# Antibody Fv design against a VapC family toxin

Target, a type II toxin-antitoxin system VapC family toxin from Bacteria candidate phyla: MKKYFIDTNYFLRFFLKEEKKQFDIIYSLFQKGINKEVKLFTSVVVFFEIYWVLSSFYKKKKNKIIEFLKKILKLNFIEFENRLILEEAVNFFQKFNLDLEDCYNLAYAKLKKANQFATFDQILNKLSAENLR

Starting Fv, heavy (HC) and light (LC) variable domains: VH: EVQLVESGGGLVQPGGSLRLSCAASGFTFYGLIESWVRQAPGKGLEWVASILADIGMTDYADSVKGRFTISADTSKNTAYLQMNSLRAEDTAVYYCARGRFRSAKSALWGQGTLVTVSS VL: DIQMTQSPSSLSASVGDRVTITCRASQDLSKRLAWYQQKPGKAPKLLIYSRSKQRSGVPSRFSGSGSGTDFTLTISSLQPEDFATYYCQQYYQAPYTFGQGTKVEIK

The site centers on a target helix carrying E49, Y51, W52, V53, S55, S56, F57 and Y58, followed by a loop with K59. Nearby lie target T8 and N9 and an acidic patch of D99, E101, D102 and D121. Antibody residues are marked HC or LC and numbered sequentially along each chain; unmarked residues are the target's.

All structures and effects on binding are computed from predicted complexes, and none is measured. Each step makes swaps in the parent, the best design so far.

Step 1. HC T58L and LC Q93L change a residue that grazes target F57 and one that rests against S56 and K59. With these swaps, the Fv is predicted to bind less strongly than the parent. The model cannot place it reliably, so there are no new contacts to read. Leucine may suit the polar surroundings of LC Q93 poorly, but either swap could be responsible.

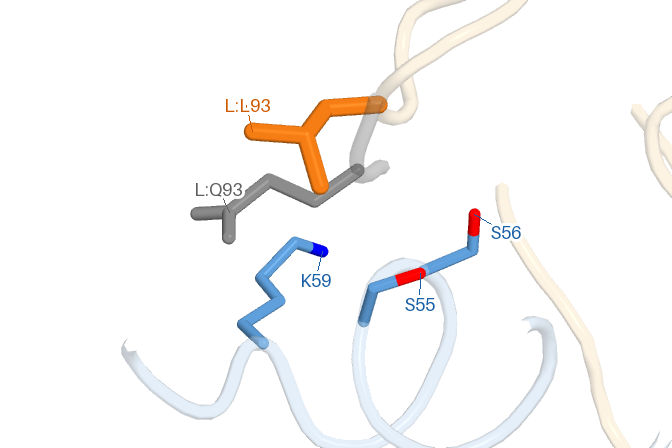
LC Q93L beside target S55, S56 and K59, with the old side chain in gray, the new one in orange and target residues in blue. Only one of the repeated predictions is pictured each time, with dashes for its possible hydrogen bonds; only those that persist from model to model count as bonds in the text.

Step 2. HC I33Y replaces an isoleucine lying against target W52 and F57, and LC R51N an arginine at the fringe of N97, D121 and I123. When they are introduced, predicted binding is weakened, and the parent stays. No dependable pose emerges. Tyrosine could crowd the aromatic pair, or the lost positive charge could matter near D121.

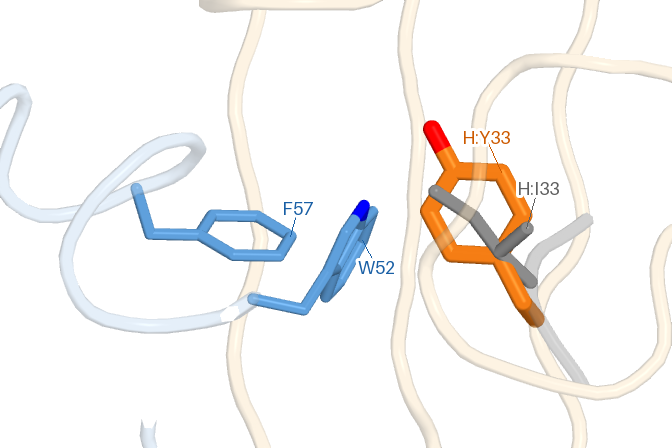
HC I33Y with target W52 and F57.

Step 3. HC R102Y removes an arginine that packs against target F48 and W52 and pairs with E101, with a backbone hydrogen bond to W52. LC Y92D changes a residue touching S55 and S56. In the model, this variant seems to bind about as strongly as the parent, which is retained. HC Y102 only brushes V45 and E101, and LC D92 only brushes S55 and S56. Gains by LC K31 and LC Y96 may compensate, or the old side chains may contribute little.

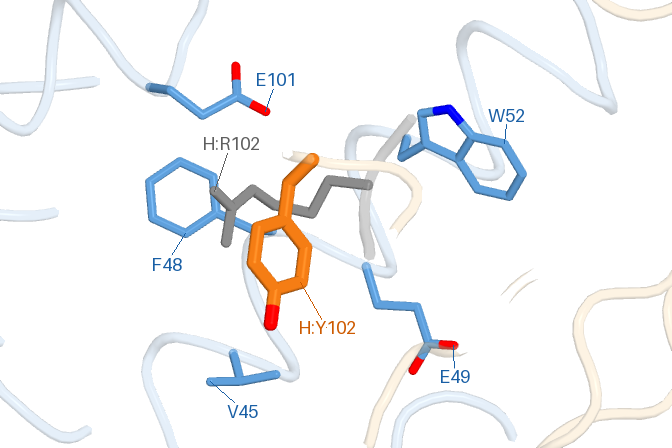
HC R102Y with target V45, F48, E49, W52 and E101.

Step 4. HC D54I, made alone, replaces an aspartate close to the like charge of target E49. The variant loses predicted affinity and is dropped. Its placement is uncertain, so contacts cannot explain the loss. Relieving repulsion looks attractive, but the aspartate may help shape CDR-H2, and branched isoleucine often fits tight turns badly.

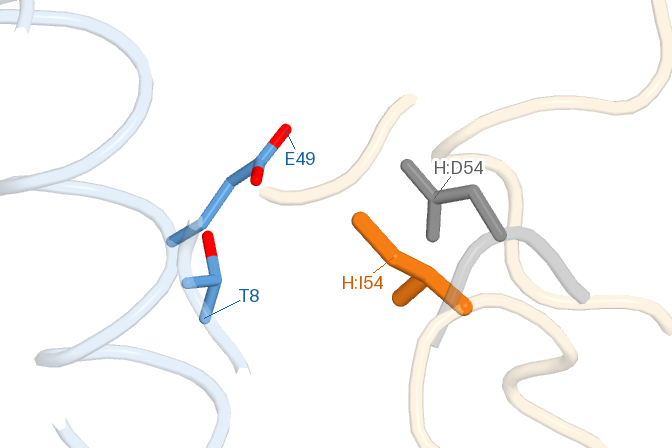
HC D54I with target T8 and E49.

Step 5. HC D54I near target E49 returns with HC D59N and LC R32S. HC D59 touches F57 and forms a salt bridge with K59, while LC R32 lies against Y51 and W52 and hydrogen-bonds to S55. Predicted binding of this mutant is diminished, and the parent is unchanged. Again the model finds no convincing arrangement. Since HC D54I is unfavorable alone, the cost of the other swaps is unknown.

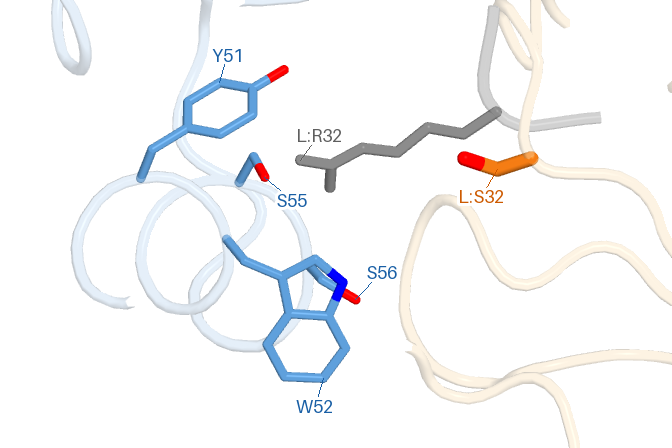
LC R32S with target Y51, W52, S55 and S56.

Step 6. The swaps are HC I55L, HC R102N and LC A94M. HC I55 touches target T8, N9 and V53, HC R102 reaches F48, W52 and E101, and LC A94 makes backbone hydrogen bonds with S56 and K59. Edited this way, the Fv is expected to bind more strongly, and it becomes the parent. HC L55 settles against T8 and E49, and HC N102 retains contact with W52. LC M94 keeps the hydrogen bonds and adds packing on F57. Flexible methionine against an aromatic ring is a plausible gain, though no swap is isolated.

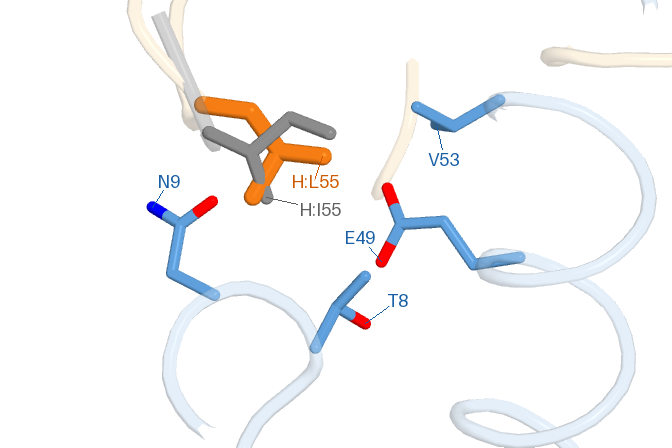
HC I55L with target T8, N9, E49 and V53.

Step 7. HC F101G removes a ring that contacts target E49 and W52, and LC M94F puts a ring in place of the methionine on F57. Together they leave predicted binding essentially unchanged, so neither is kept. HC G101 preserves the backbone hydrogen bond to W52, and LC F94 keeps its own while packing against S56 and F57. Backbone contacts may matter most here, or a gain may offset a loss.

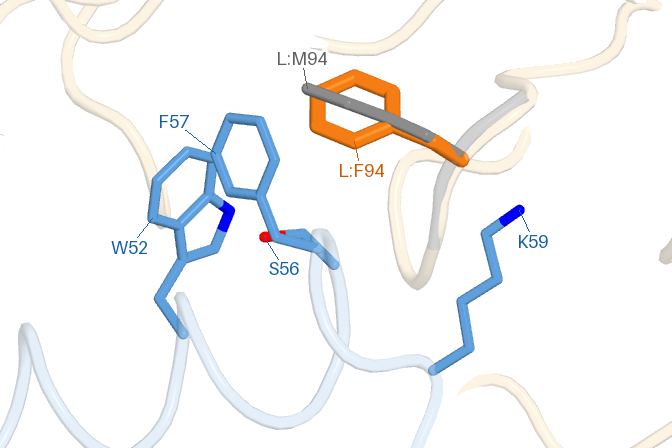
LC M94F with target W52, S56, F57 and K59.

Step 8. HC Y30S shortens a tyrosine that touches target V45 and hydrogen-bonds to E49. HC M57L changes a methionine lying on V53, F57 and Y58. The computed variant appears to bind more strongly than the parent and replaces it. HC S30 has no lasting target contact, while HC L57 covers V53 and F57. HC I33 regains contact with F57, and LC R32 trades its bond to S55 for a salt bridge with E101. Less flexible leucine may fit the hydrophobic patch better, or losing the tyrosine may let the Fv reseat.

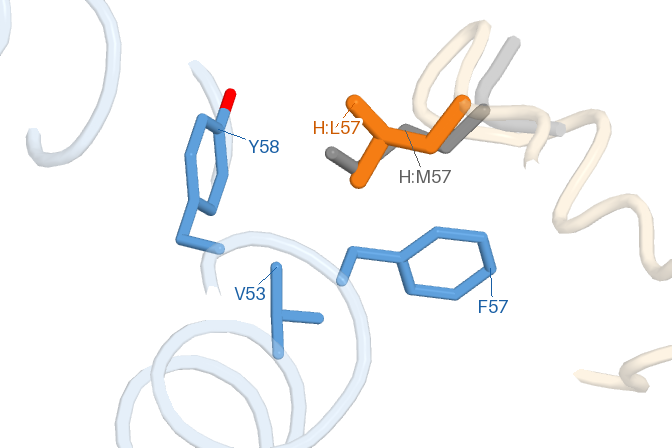
HC M57L with target V53, F57 and Y58.

Step 9. HC F101G is combined with LC S30I and LC Q93K. HC F101 now packs against target F48, E49 and W52, LC S30 skims the surface around K62, F93 and D99, and LC Q93 hydrogen-bonds to the K59 backbone. The variant keeps its predicted affinity, and the parent stands. LC I30 packs against K62, F93 and D99, LC K93 touches K59 without the hydrogen bond, and HC G101 keeps only its backbone bond to W52. Added packing may balance what is lost.

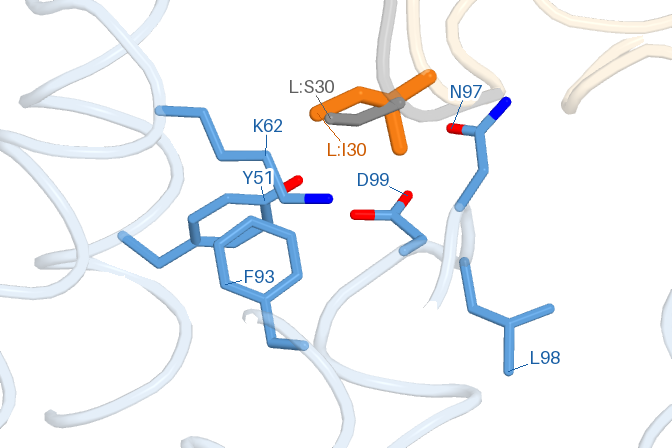
LC S30I with target Y51, K62, F93, N97, L98 and D99.

Step 10. HC L55S, LC K31H and LC S52N alter a leucine on target T8 and E49, a lysine bridging D102 and D121, and a serine hydrogen-bonded to D121. The mutant shows diminished binding in the prediction and is set aside. HC S55 exchanges its packing for a backbone hydrogen bond to R13, and LC N52 still bonds to D121. LC H31 touches L98 but loses the salt bridges. Short, mostly neutral histidine is probably a poor partner for the acidic patch, although the missing leucine may also count.

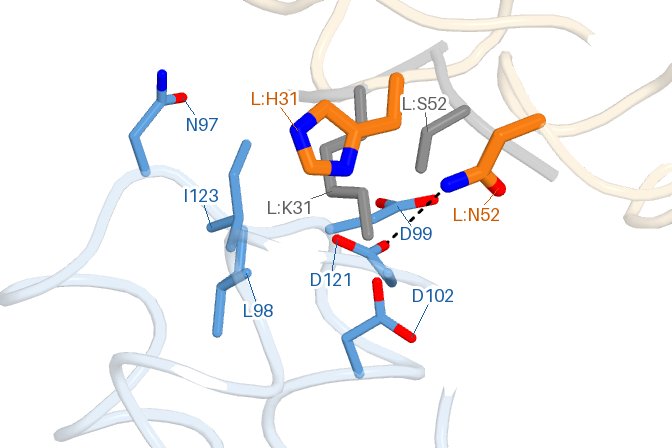
LC K31H and LC S52N with target N97, L98, D99, D102, D121 and I123.

Step 11. HC N102P alone changes a CDR-H3 residue that now only grazes target W52. With this swap, the Fv is predicted to bind more strongly, and it becomes the parent. Proline packs against W52, and neighboring HC F101 moves off E49 to contact V53, S56 and F57. Proline restricts the backbone, so it likely holds the loop in a shape that presents both rings to the helix.

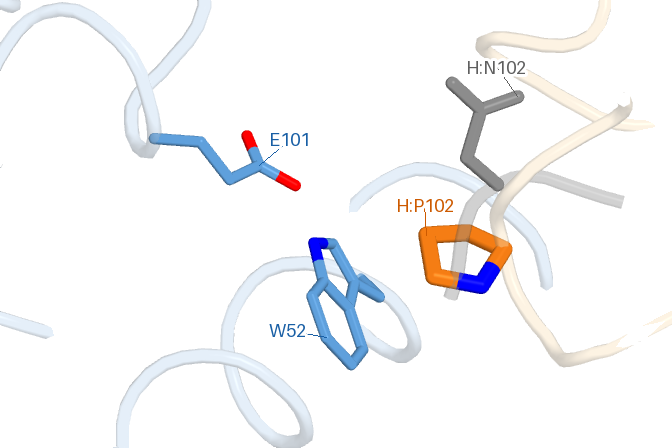
HC N102P with target W52 and E101.

Step 12. LC D28Q and LC P95Y change peripheral residues, the first near target K62 and N97, the second near K59. Introducing them weakens modelled binding, and the parent remains. LC Q28 gains a hydrogen bond to N97, while LC Y95 stays marginal. LC R32 loses Y51, LC Y96 loses S56, and the LC Y92 backbone bond shifts from S55 to S56. Proline here commonly shapes CDR-L3, so its removal may unsettle the loop.

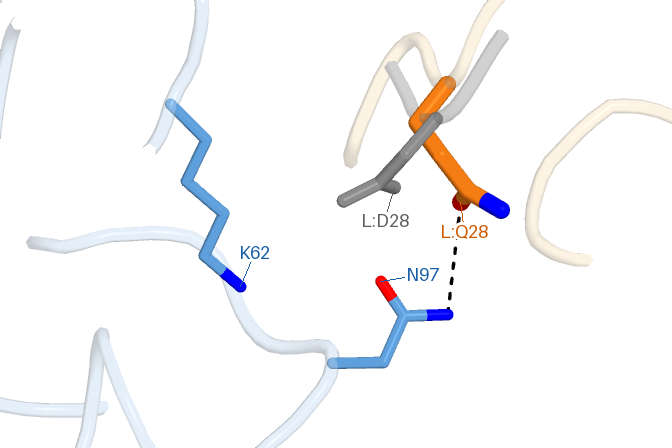
LC D28Q with target K62 and N97.

Step 13. The swaps are LC R51A, LC K53R and LC Y96W. LC R51 now forms a salt bridge with target D121, LC K53 has no persistent contact, and LC Y96 rests on S56. This variant seems, by prediction, to bind less strongly than the parent and is not kept. LC R53 pairs with D102, but LC A51 and LC W96 have no stable hold on the target. The new salt bridge apparently cannot repay the lost one and the lost packing.

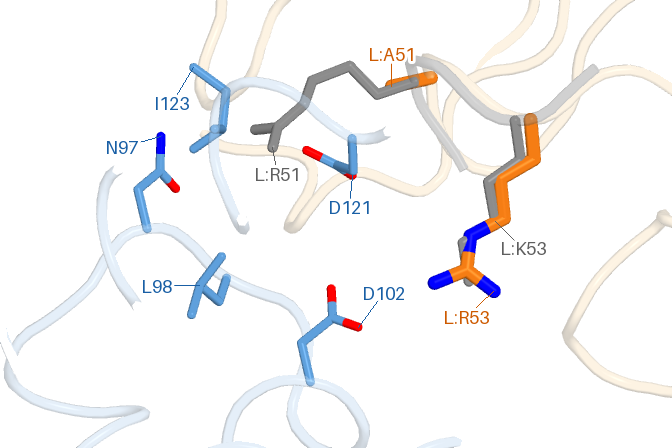
LC R51A and LC K53R with target N97, L98, D102, D121 and I123.

Step 14. HC L57Y enlarges the leucine on target V53, F57 and Y58, and LC S30N changes a serine touching D99. The variant loses computed affinity, so the parent is kept. HC Y57 adds packing on L12 and hydrogen bonds to R13 and Y58, while LC N30 makes only glancing contacts. However, HC F101 leaves S56 and F57. The larger tyrosine may displace more useful packing than it adds, though LC S30N could contribute.

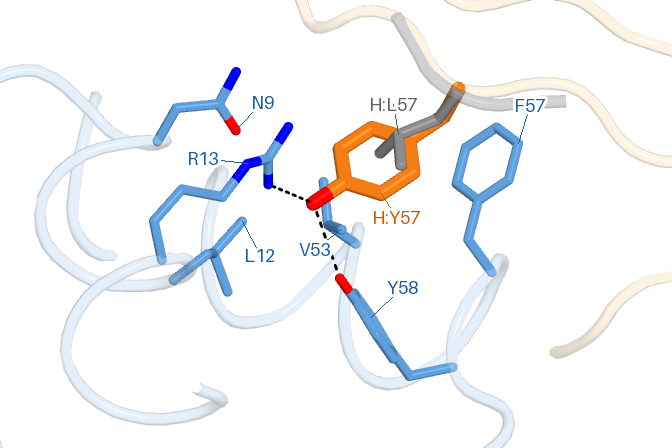
HC L57Y with target N9, L12, R13, V53, F57 and Y58.

The best design comes from step 11 and carries HC Y30S, HC I55L, HC M57L, HC R102P and LC A94M. Its predicted binding is far better than the start's, with moderate confidence in the interface.

Final Fv: VH: EVQLVESGGGLVQPGGSLRLSCAASGFTFSGLIESWVRQAPGKGLEWVASILADLGLTDYADSVKGRFTISADTSKNTAYLQMNSLRAEDTAVYYCARGRFPSAKSALWGQGTLVTVSS VL: DIQMTQSPSSLSASVGDRVTITCRASQDLSKRLAWYQQKPGKAPKLLIYSRSKQRSGVPSRFSGSGSGTDFTLTISSLQPEDFATYYCQQYYQMPYTFGQGTKVEIK

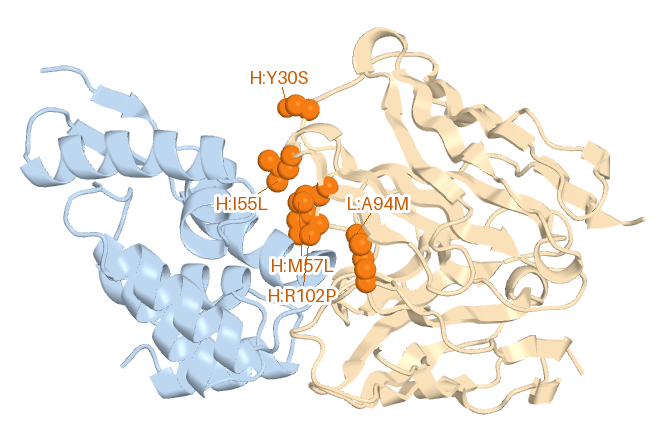
The final complex, with the target in pale blue, the Fv in pale orange and side chains that differ from the start as orange spheres.

The predictions favor nonpolar cover over target W52, V53 and F57, supplied by HC I33, HC L52, HC L57, HC F101, HC P102 and LC M94, with HC L55 against T8 and E49. HC P102 is the only gain traced to a single swap. Glycine at HC 101 is tolerated in combinations, but is untested beside that proline.

Around this core, the favored design sets long positive side chains against the acidic patch: LC K31 at target D102 and D121, LC R32 at E101 and LC R51 at D121. HC D59 pairs with K59, and the CDR-L3 backbone at LC 92 and LC 94 bonds to S55 and S56.

The predictions argue against HC D54I, despite the nearby like charge. On weaker evidence from combined swaps, they also disfavor removing those charged partners, replacing LC P95, and placing larger aromatics at HC 33, HC 57 or LC 96.